# Changing a nanobody against a CoA-binding protein

Target, a CoA-binding protein from the unclassified Bacteroidota/Chlorobiota group: MNEVEIMRNTKSFAIIGASAKEDSYGFKLVKSLTDVGYKVFPINPKYPDIYGLTTYNSTEDLPELPENIVLAMSAVNNLKVLNSLQKFKSSNIWLPPECWNDELVNKAVEMNLNILKDLCPIGTYLKLNFELKKENN

Starting nanobody: EVQLVESGGGLVQAGGSLRLFCAASGFTFDYDDFAWLRQAPGKRREWVALIDGTLFIIYADSVKDRFTISRDNAKNTVSLQMNSLKPEDTAIYFCARSHGDKDRLWGQGTQVTVSS

Folding the sequences together gives this model.
């Protein structure tokens, strides 16, 4: 699946491993995606809210099916939650740099999840933002 | 309305360094994304370095570890430190700003020429 086309057409992200720590990747995901207009569901049982958004304990608590799920933890911790994603086969599962290993990827493929390996939504959004306007130059 | 003015381009020997600056006037930098792009003669414009409001940064593979993008919101500037320059880095370098998908702005560009 072309990740830039996904970012162009998508509306929602659940962030597993979201964080309220402002210098963390989990916070940057929540803030950056929210600020540019995506609907964001932070998931982390440690926090009641992040960046003013209600934060959920798990994907089972979400108020709707997200179009995208970002696994923003270590590969070991992401592997621990992977089975809970069995029902999200229509969602894109983002595995950002440093958040995956071969075991995680192989299991996600075995589960028929739609994975986006080694891709970050923030980076993809930045590429979308600056690539679409070549004609305007 | 925001204007972008690039500076710092010029002629430099291979292996040398240059620092490009992009001065933004007008509206605040909050939530703005910035980019440096370049266009070599006969080539498509390509992105070089991208930075968002959270200081999340990505680089093109061709410049990784040689170029550093940074922003100074207090001075409304974005800069590109270019080290270990190669002749293939010769291009017009453009600063760009985006605020979501609706408010994109491009500078006029600054020439960088790297001689062997």

The site is largely helical, spanning target residues Y25 to V36 and C120 to about K133. The nanobody's CDR2 reaches both stretches, while its D33, A35, L50, A96 and S98 gather around target F130. Numbering is sequential along each chain, and every change is to the nanobody.

All structures and binding outcomes here come from a computational model, not from measurement.

## Y31→E and A35→M

Together, Y31→E and A35→M greatly weaken predicted affinity relative to the starting design. In CDR1, Y31 lies against target D35 and A35 against target F130. The variant cannot be placed reliably, so its contacts are unknown. Glutamate may repel the aspartate, or methionine may crowd the ring.

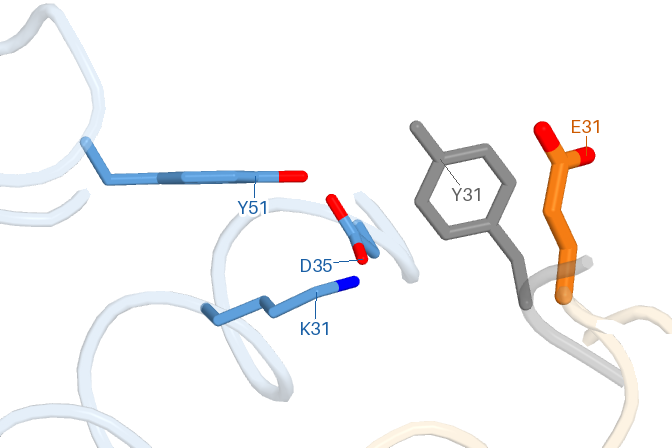
Y31→E laid onto the earlier pose near target K31, D35 and Y51, with the old side chain gray, the new one orange and target residues blue. Here and below, any dashes link polar atoms that lie close in one sampled model; a bond that most other predictions lack is treated as absent in the text.

## S98→D and G100→R

Once S98→D and G100→R are in CDR3, predicted affinity is lower. D98 gains a salt bridge to target K133, and R100 reaches target V36. However, the hydrogen bonds from S98 and D33 to target N129 disappear, which may outweigh those gains.

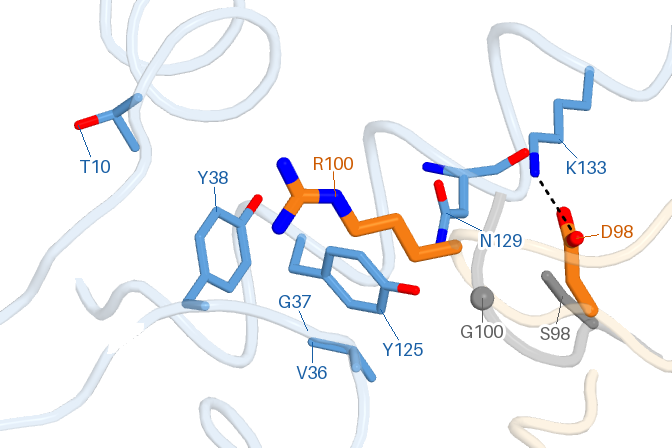
S98→D and G100→R with target V36, Y125, N129 and K133.

## F56→Y

The F56→Y variant's predicted binding outperforms the starting design, making it the current lead. Either ring at this CDR2 position rests against target Y25, C120 and I122. Tyrosine keeps the aromatic surface and adds a hydroxyl, but the unchanged contacts do not explain the gain.

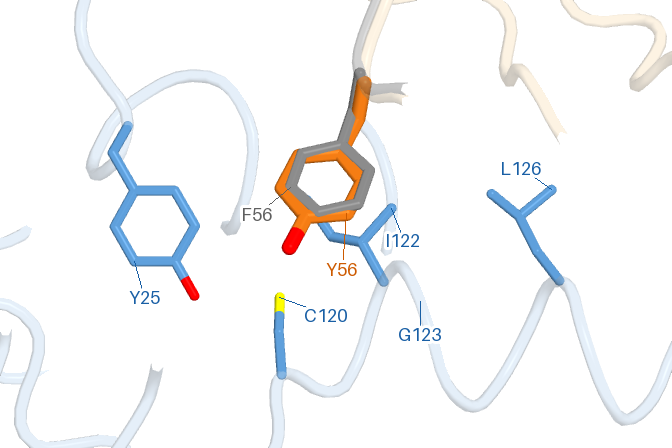
F56→Y with target Y25, C120 and I122.

## T54→Q and Y56→T

Combining T54→Q with Y56→T sharply weakens predicted affinity, and no reliable pose emerges. In the current lead, T54 fits against target K28 and K31 and hydrogen-bonds to target S32. Longer glutamine may not fit there, while threonine at 56 probably covers less of the patch around target I122.

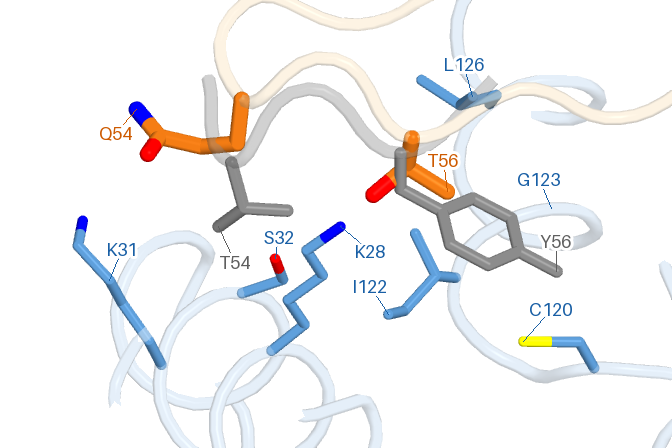
T54→Q and Y56→T with target K28, K31, S32 and I122.

## F34→L and D52→N

With F34→L and D52→N in place, predicted affinity is much higher, and both join the current lead. CDR1 residue 34 only grazes target F130 in either form. In CDR2, N52 keeps the aspartate's hydrogen bond to target S32 and its contact with target L126, while Y56 gains target G123. A neutral amide may be easier to bury beside leucine than a charge, though neither change is tested alone.

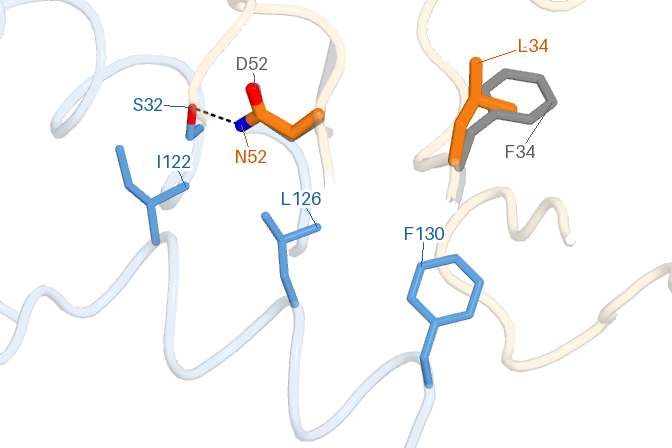
F34→L and D52→N with target S32, L126 and F130.

## Y56→V and R104→S

The variant with Y56→V and R104→S underperforms the current lead in predicted binding. Valine keeps only target I122 from the ring's patch. In CDR3, serine touches target K133 but gives up arginine's hydrogen bond to the target N129 backbone and its salt bridge to target E135. Framework R45 and W106 also leave target L132. Both replacements may simply be too short.

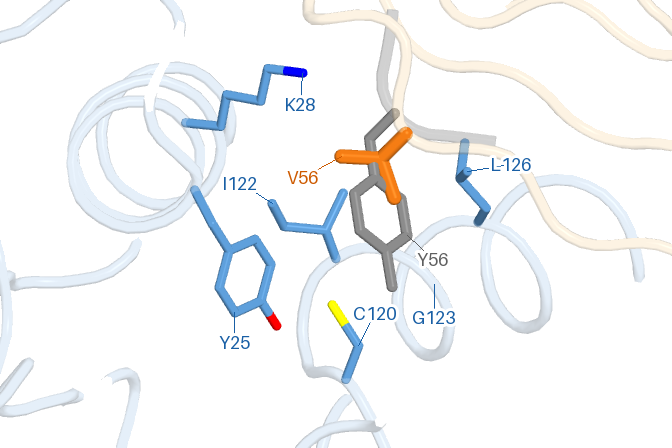
Y56→V with target Y25, C120, I122 and G123.

## N52→L

N52→L alone greatly weakens predicted affinity, leaving no dependable pose. Leucine is close to asparagine in size but cannot hydrogen-bond to target S32. Since aspartate and asparagine both make that bond, this position appears to need a polar group.

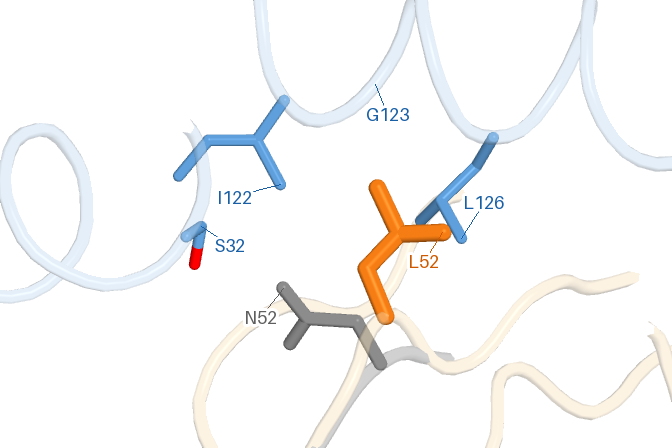
N52→L laid onto the earlier pose, with target S32 and L126.

## I58→Y

Once I58→Y is in CDR2, predicted affinity is about the same, and the current lead stands. Tyrosine retains target K127 but loses target G123. W47 gains a hydrogen bond to the target F130 backbone and N52 one to target Y125, while S98 loses its bond to target N129. These shifts may roughly cancel.

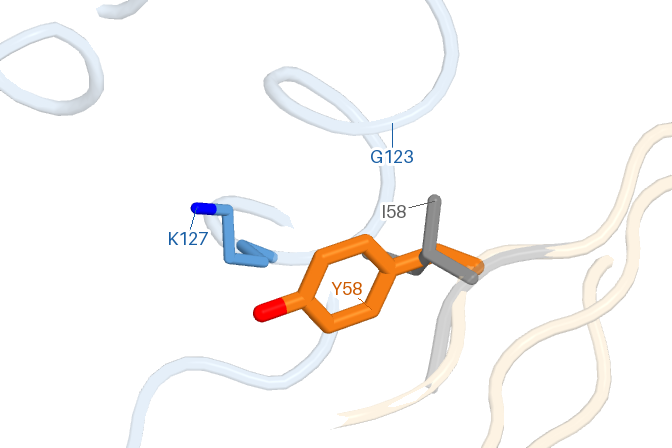
I58→Y with target G123 and K127.

## L55→D and G100→P

The variant with L55→D and G100→P outperforms the current lead in predicted binding and replaces it. In CDR2, L55 only brushes target K28, and D55 has no lasting contact. P100 meets target V36, and D33 and N52 gain hydrogen bonds to target Y125. Proline may steady CDR3, or aspartate may suit an exposed position better than leucine; their effects are not separated.

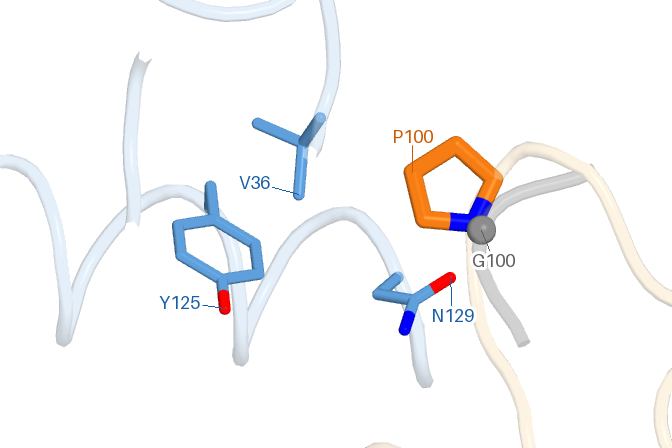
G100→P with target V36, Y125 and N129.

## A35→Y and S98→L

Pairing A35→Y with S98→L weakens predicted affinity severely. Y35 leaves target F130 for target L126, hydrogen-bonding to its backbone. L98 still touches target F130, as L37 and W47 now do, but D33 loses its bonds to target Y125 and N129. The added bulk probably disturbs the fit around the ring.

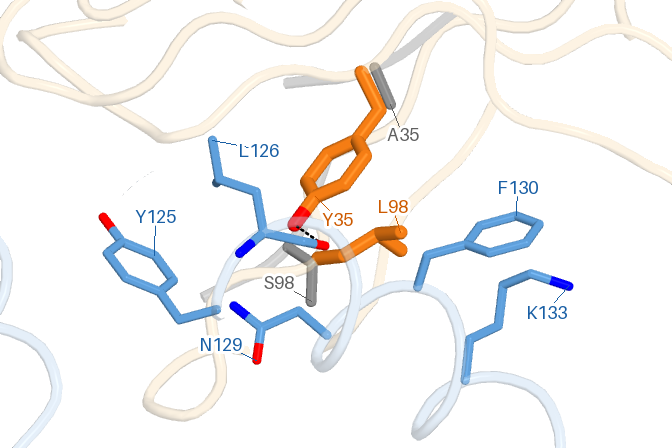
A35→Y and S98→L with target Y125, L126, N129 and F130.

## D33→I and R97→I

With D33→I and R97→I, predicted affinity is far lower. I33 touches target Y125, L126, N129 and F130 but cannot make aspartate's hydrogen bonds, and N52 loses target Y125 and L126. CDR3 residue 97 has little target contact in either form, so position 33 is the more visible suspect, although arginine could be supporting its loop.

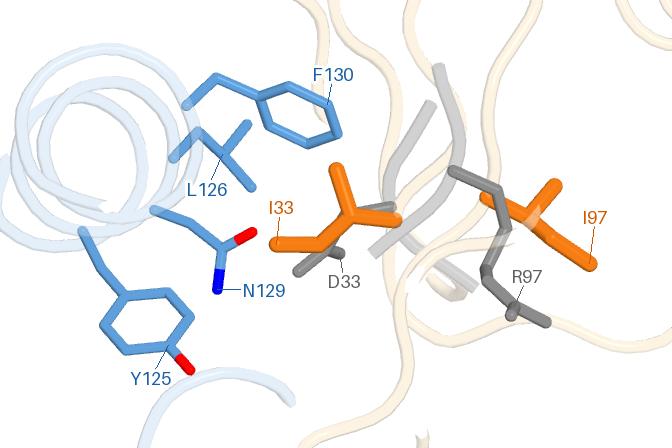
D33→I and R97→I with target Y125, L126, N129 and F130.

## D33→L and S98→F

The variant with D33→L and S98→F falls far below the current lead in predicted binding. L33 keeps only target L126, F98 moves from target F130 to N129, and R104 loses target F130. Nonpolar replacements seem a poor match for the polar groups of target Y125 and N129.

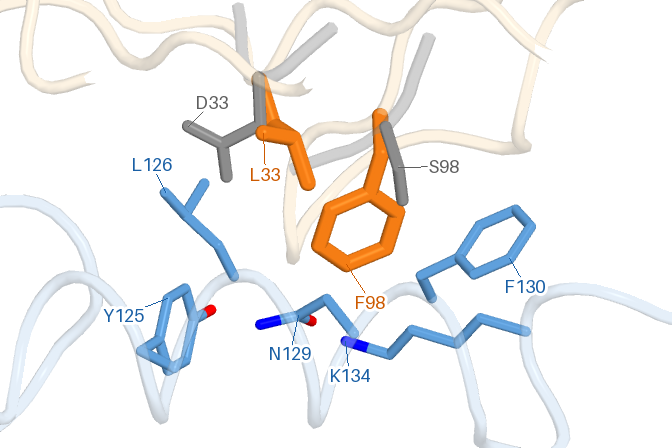
D33→L and S98→F with target Y125, L126, N129 and F130.

## D33→L and I58→Y

D33→L with I58→Y greatly weakens predicted affinity. Leucine touches target Y125, L126, N129 and F130 without hydrogen bonding, Y58 again loses target G123, and T54 loses its backbone bond to target K28. Because I58→Y alone is about neutral in an earlier lead, D33→L is the likelier cause. Nonpolar contact apparently cannot replace the aspartate.

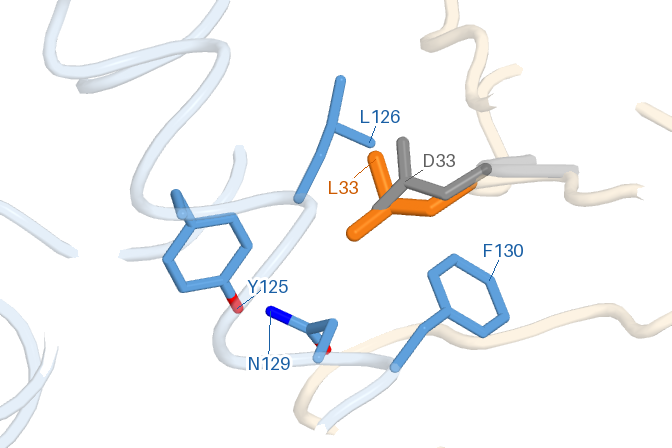
D33→L with target Y125, L126, N129 and F130.

## H99→A

Once H99→A is in CDR3, predicted affinity is essentially unchanged, so the current lead stays. Histidine only skims target D35, V36 and N129, and alanine makes no steady contact. D33 and N52 lose their hydrogen bonds to target Y125, suggesting that these matter less than the bonds they keep to target N129 and S32.

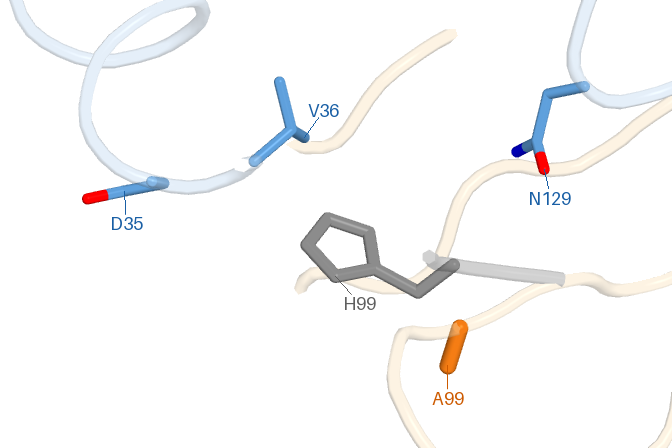
H99→A with target D35, V36 and N129.

## Y56→M and H99→Q

The variant with Y56→M and H99→Q trails the current lead in predicted binding. Methionine keeps target Y25 and I122 and gains K28, but loses C120 and G123. Q99 holds no contact, and the bonds to target Y125 vanish. H99→A tolerates that same loss, which points toward the missing ring at 56.

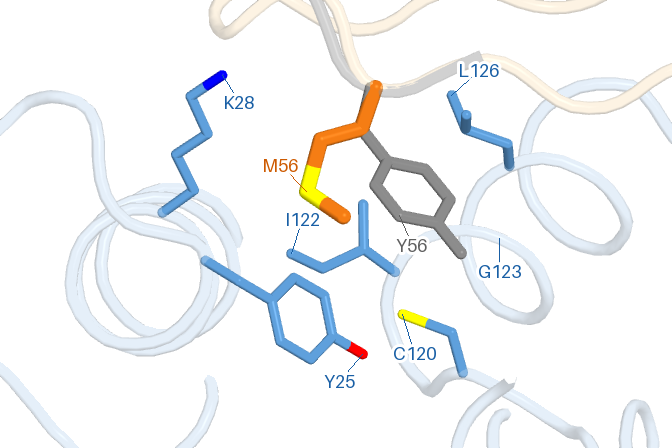
Y56→M with target Y25, K28, C120, I122 and G123.

## Y56→F and A96→V

Y56→F with A96→V leaves predicted affinity about as it is, and neither is carried forward. Phenylalanine keeps the ring's patch except target G123, while V96 in CDR3 touches target F130 as alanine does. Given the earlier gain from F56→Y, either the hydroxyl matters less in this background or valine offsets its loss.

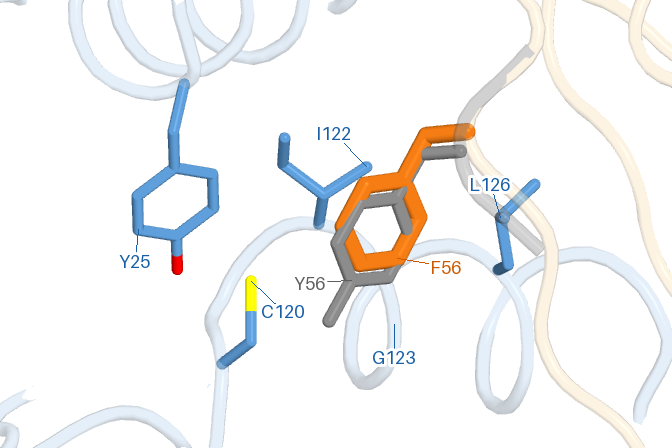
Y56→F with target Y25, C120, I122 and G123.

## L34→Y and R104→D

Once L34→Y and R104→D are introduced, predicted affinity is lower. Residue 34 remains marginal to target F130. D104 forms a salt bridge with target K133 but surrenders arginine's contact with target F130 and its hydrogen bonds to the backbone of target N129 and E131. Arginine's reach and donor groups may be worth more than the charge pair, though Y34 could also disturb the nanobody's fold.

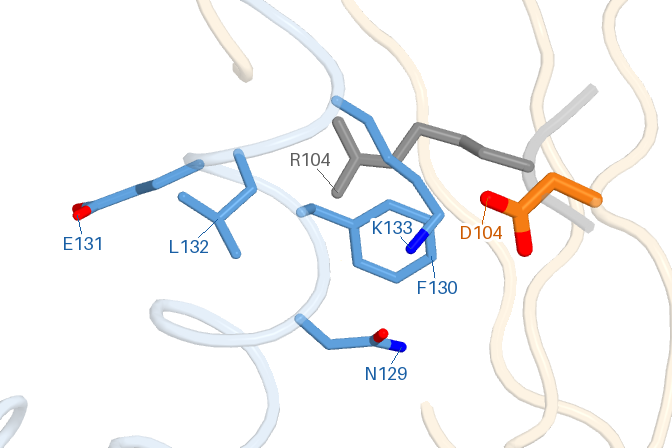
R104→D with target N129, F130, E131 and K133.

## A35→V and R97→L

The variant with A35→V and R97→L greatly underperforms the current lead in predicted binding. V35 hardly reaches target F130, which loses D33 and meets L37 and W47 instead. L97 gains a backbone hydrogen bond to target K133. Even valine may displace the target ring, but losing R97 could also be responsible.

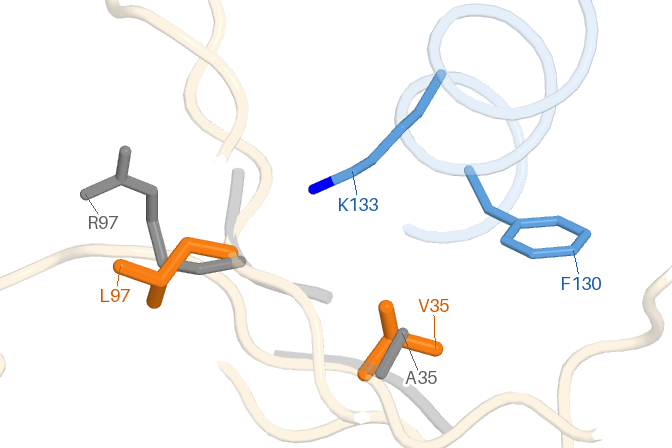
A35→V and R97→L with target F130 and K133.

## The resulting design

The best design carries F34→L, D52→N, L55→D, F56→Y and G100→P. Its predicted binding is far better than the starting design's, and its interface is modelled with confidence.

Final nanobody: EVQLVESGGGLVQAGGSLRLFCAASGFTFDYDDLAWLRQAPGKRREWVALINGTDYIIYADSVKDRFTISRDNAKNTVSLQMNSLKPEDTAIYFCARSHPDKDRLWGQGTQVTVSS

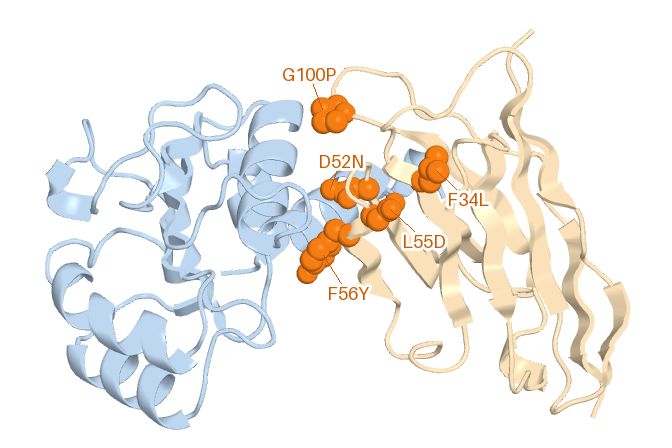
The whole final complex, with the target pale blue, the nanobody pale orange and side chains that differ from the start as orange spheres.

## What this target wants

The predictions favor a close fit around target F130, supplied by nanobody A35, L50, A96 and S98. Valine appears tolerated at 96, but every variant enlarging A35 or S98 fares worse, always alongside another change.

They also favor short polar side chains beside target L126: D33 bonded to target N129, and N52 bonded to target S32. Leucine at either position, or isoleucine at 33, accompanies large predicted losses. Nearby, T54 bonds to target K28 and S32 and is worth retaining.

Position 56 is predicted to prefer an aromatic ring, with tyrosine the best supported, over target Y25, C120 and I122. Position 58 accepts isoleucine or tyrosine against target K127, and H99 can give way to alanine. P100 against target V36 belongs to the favored design, as do L34 and D55, though none is tested alone.

Finally, the predictions favor keeping R104 on the target backbone at N129 and E131 and, less certainly, keeping R97. Avoid trading established hydrogen bonds for nonpolar contact or a salt bridge to target K133, since neither exchange improves predicted binding here.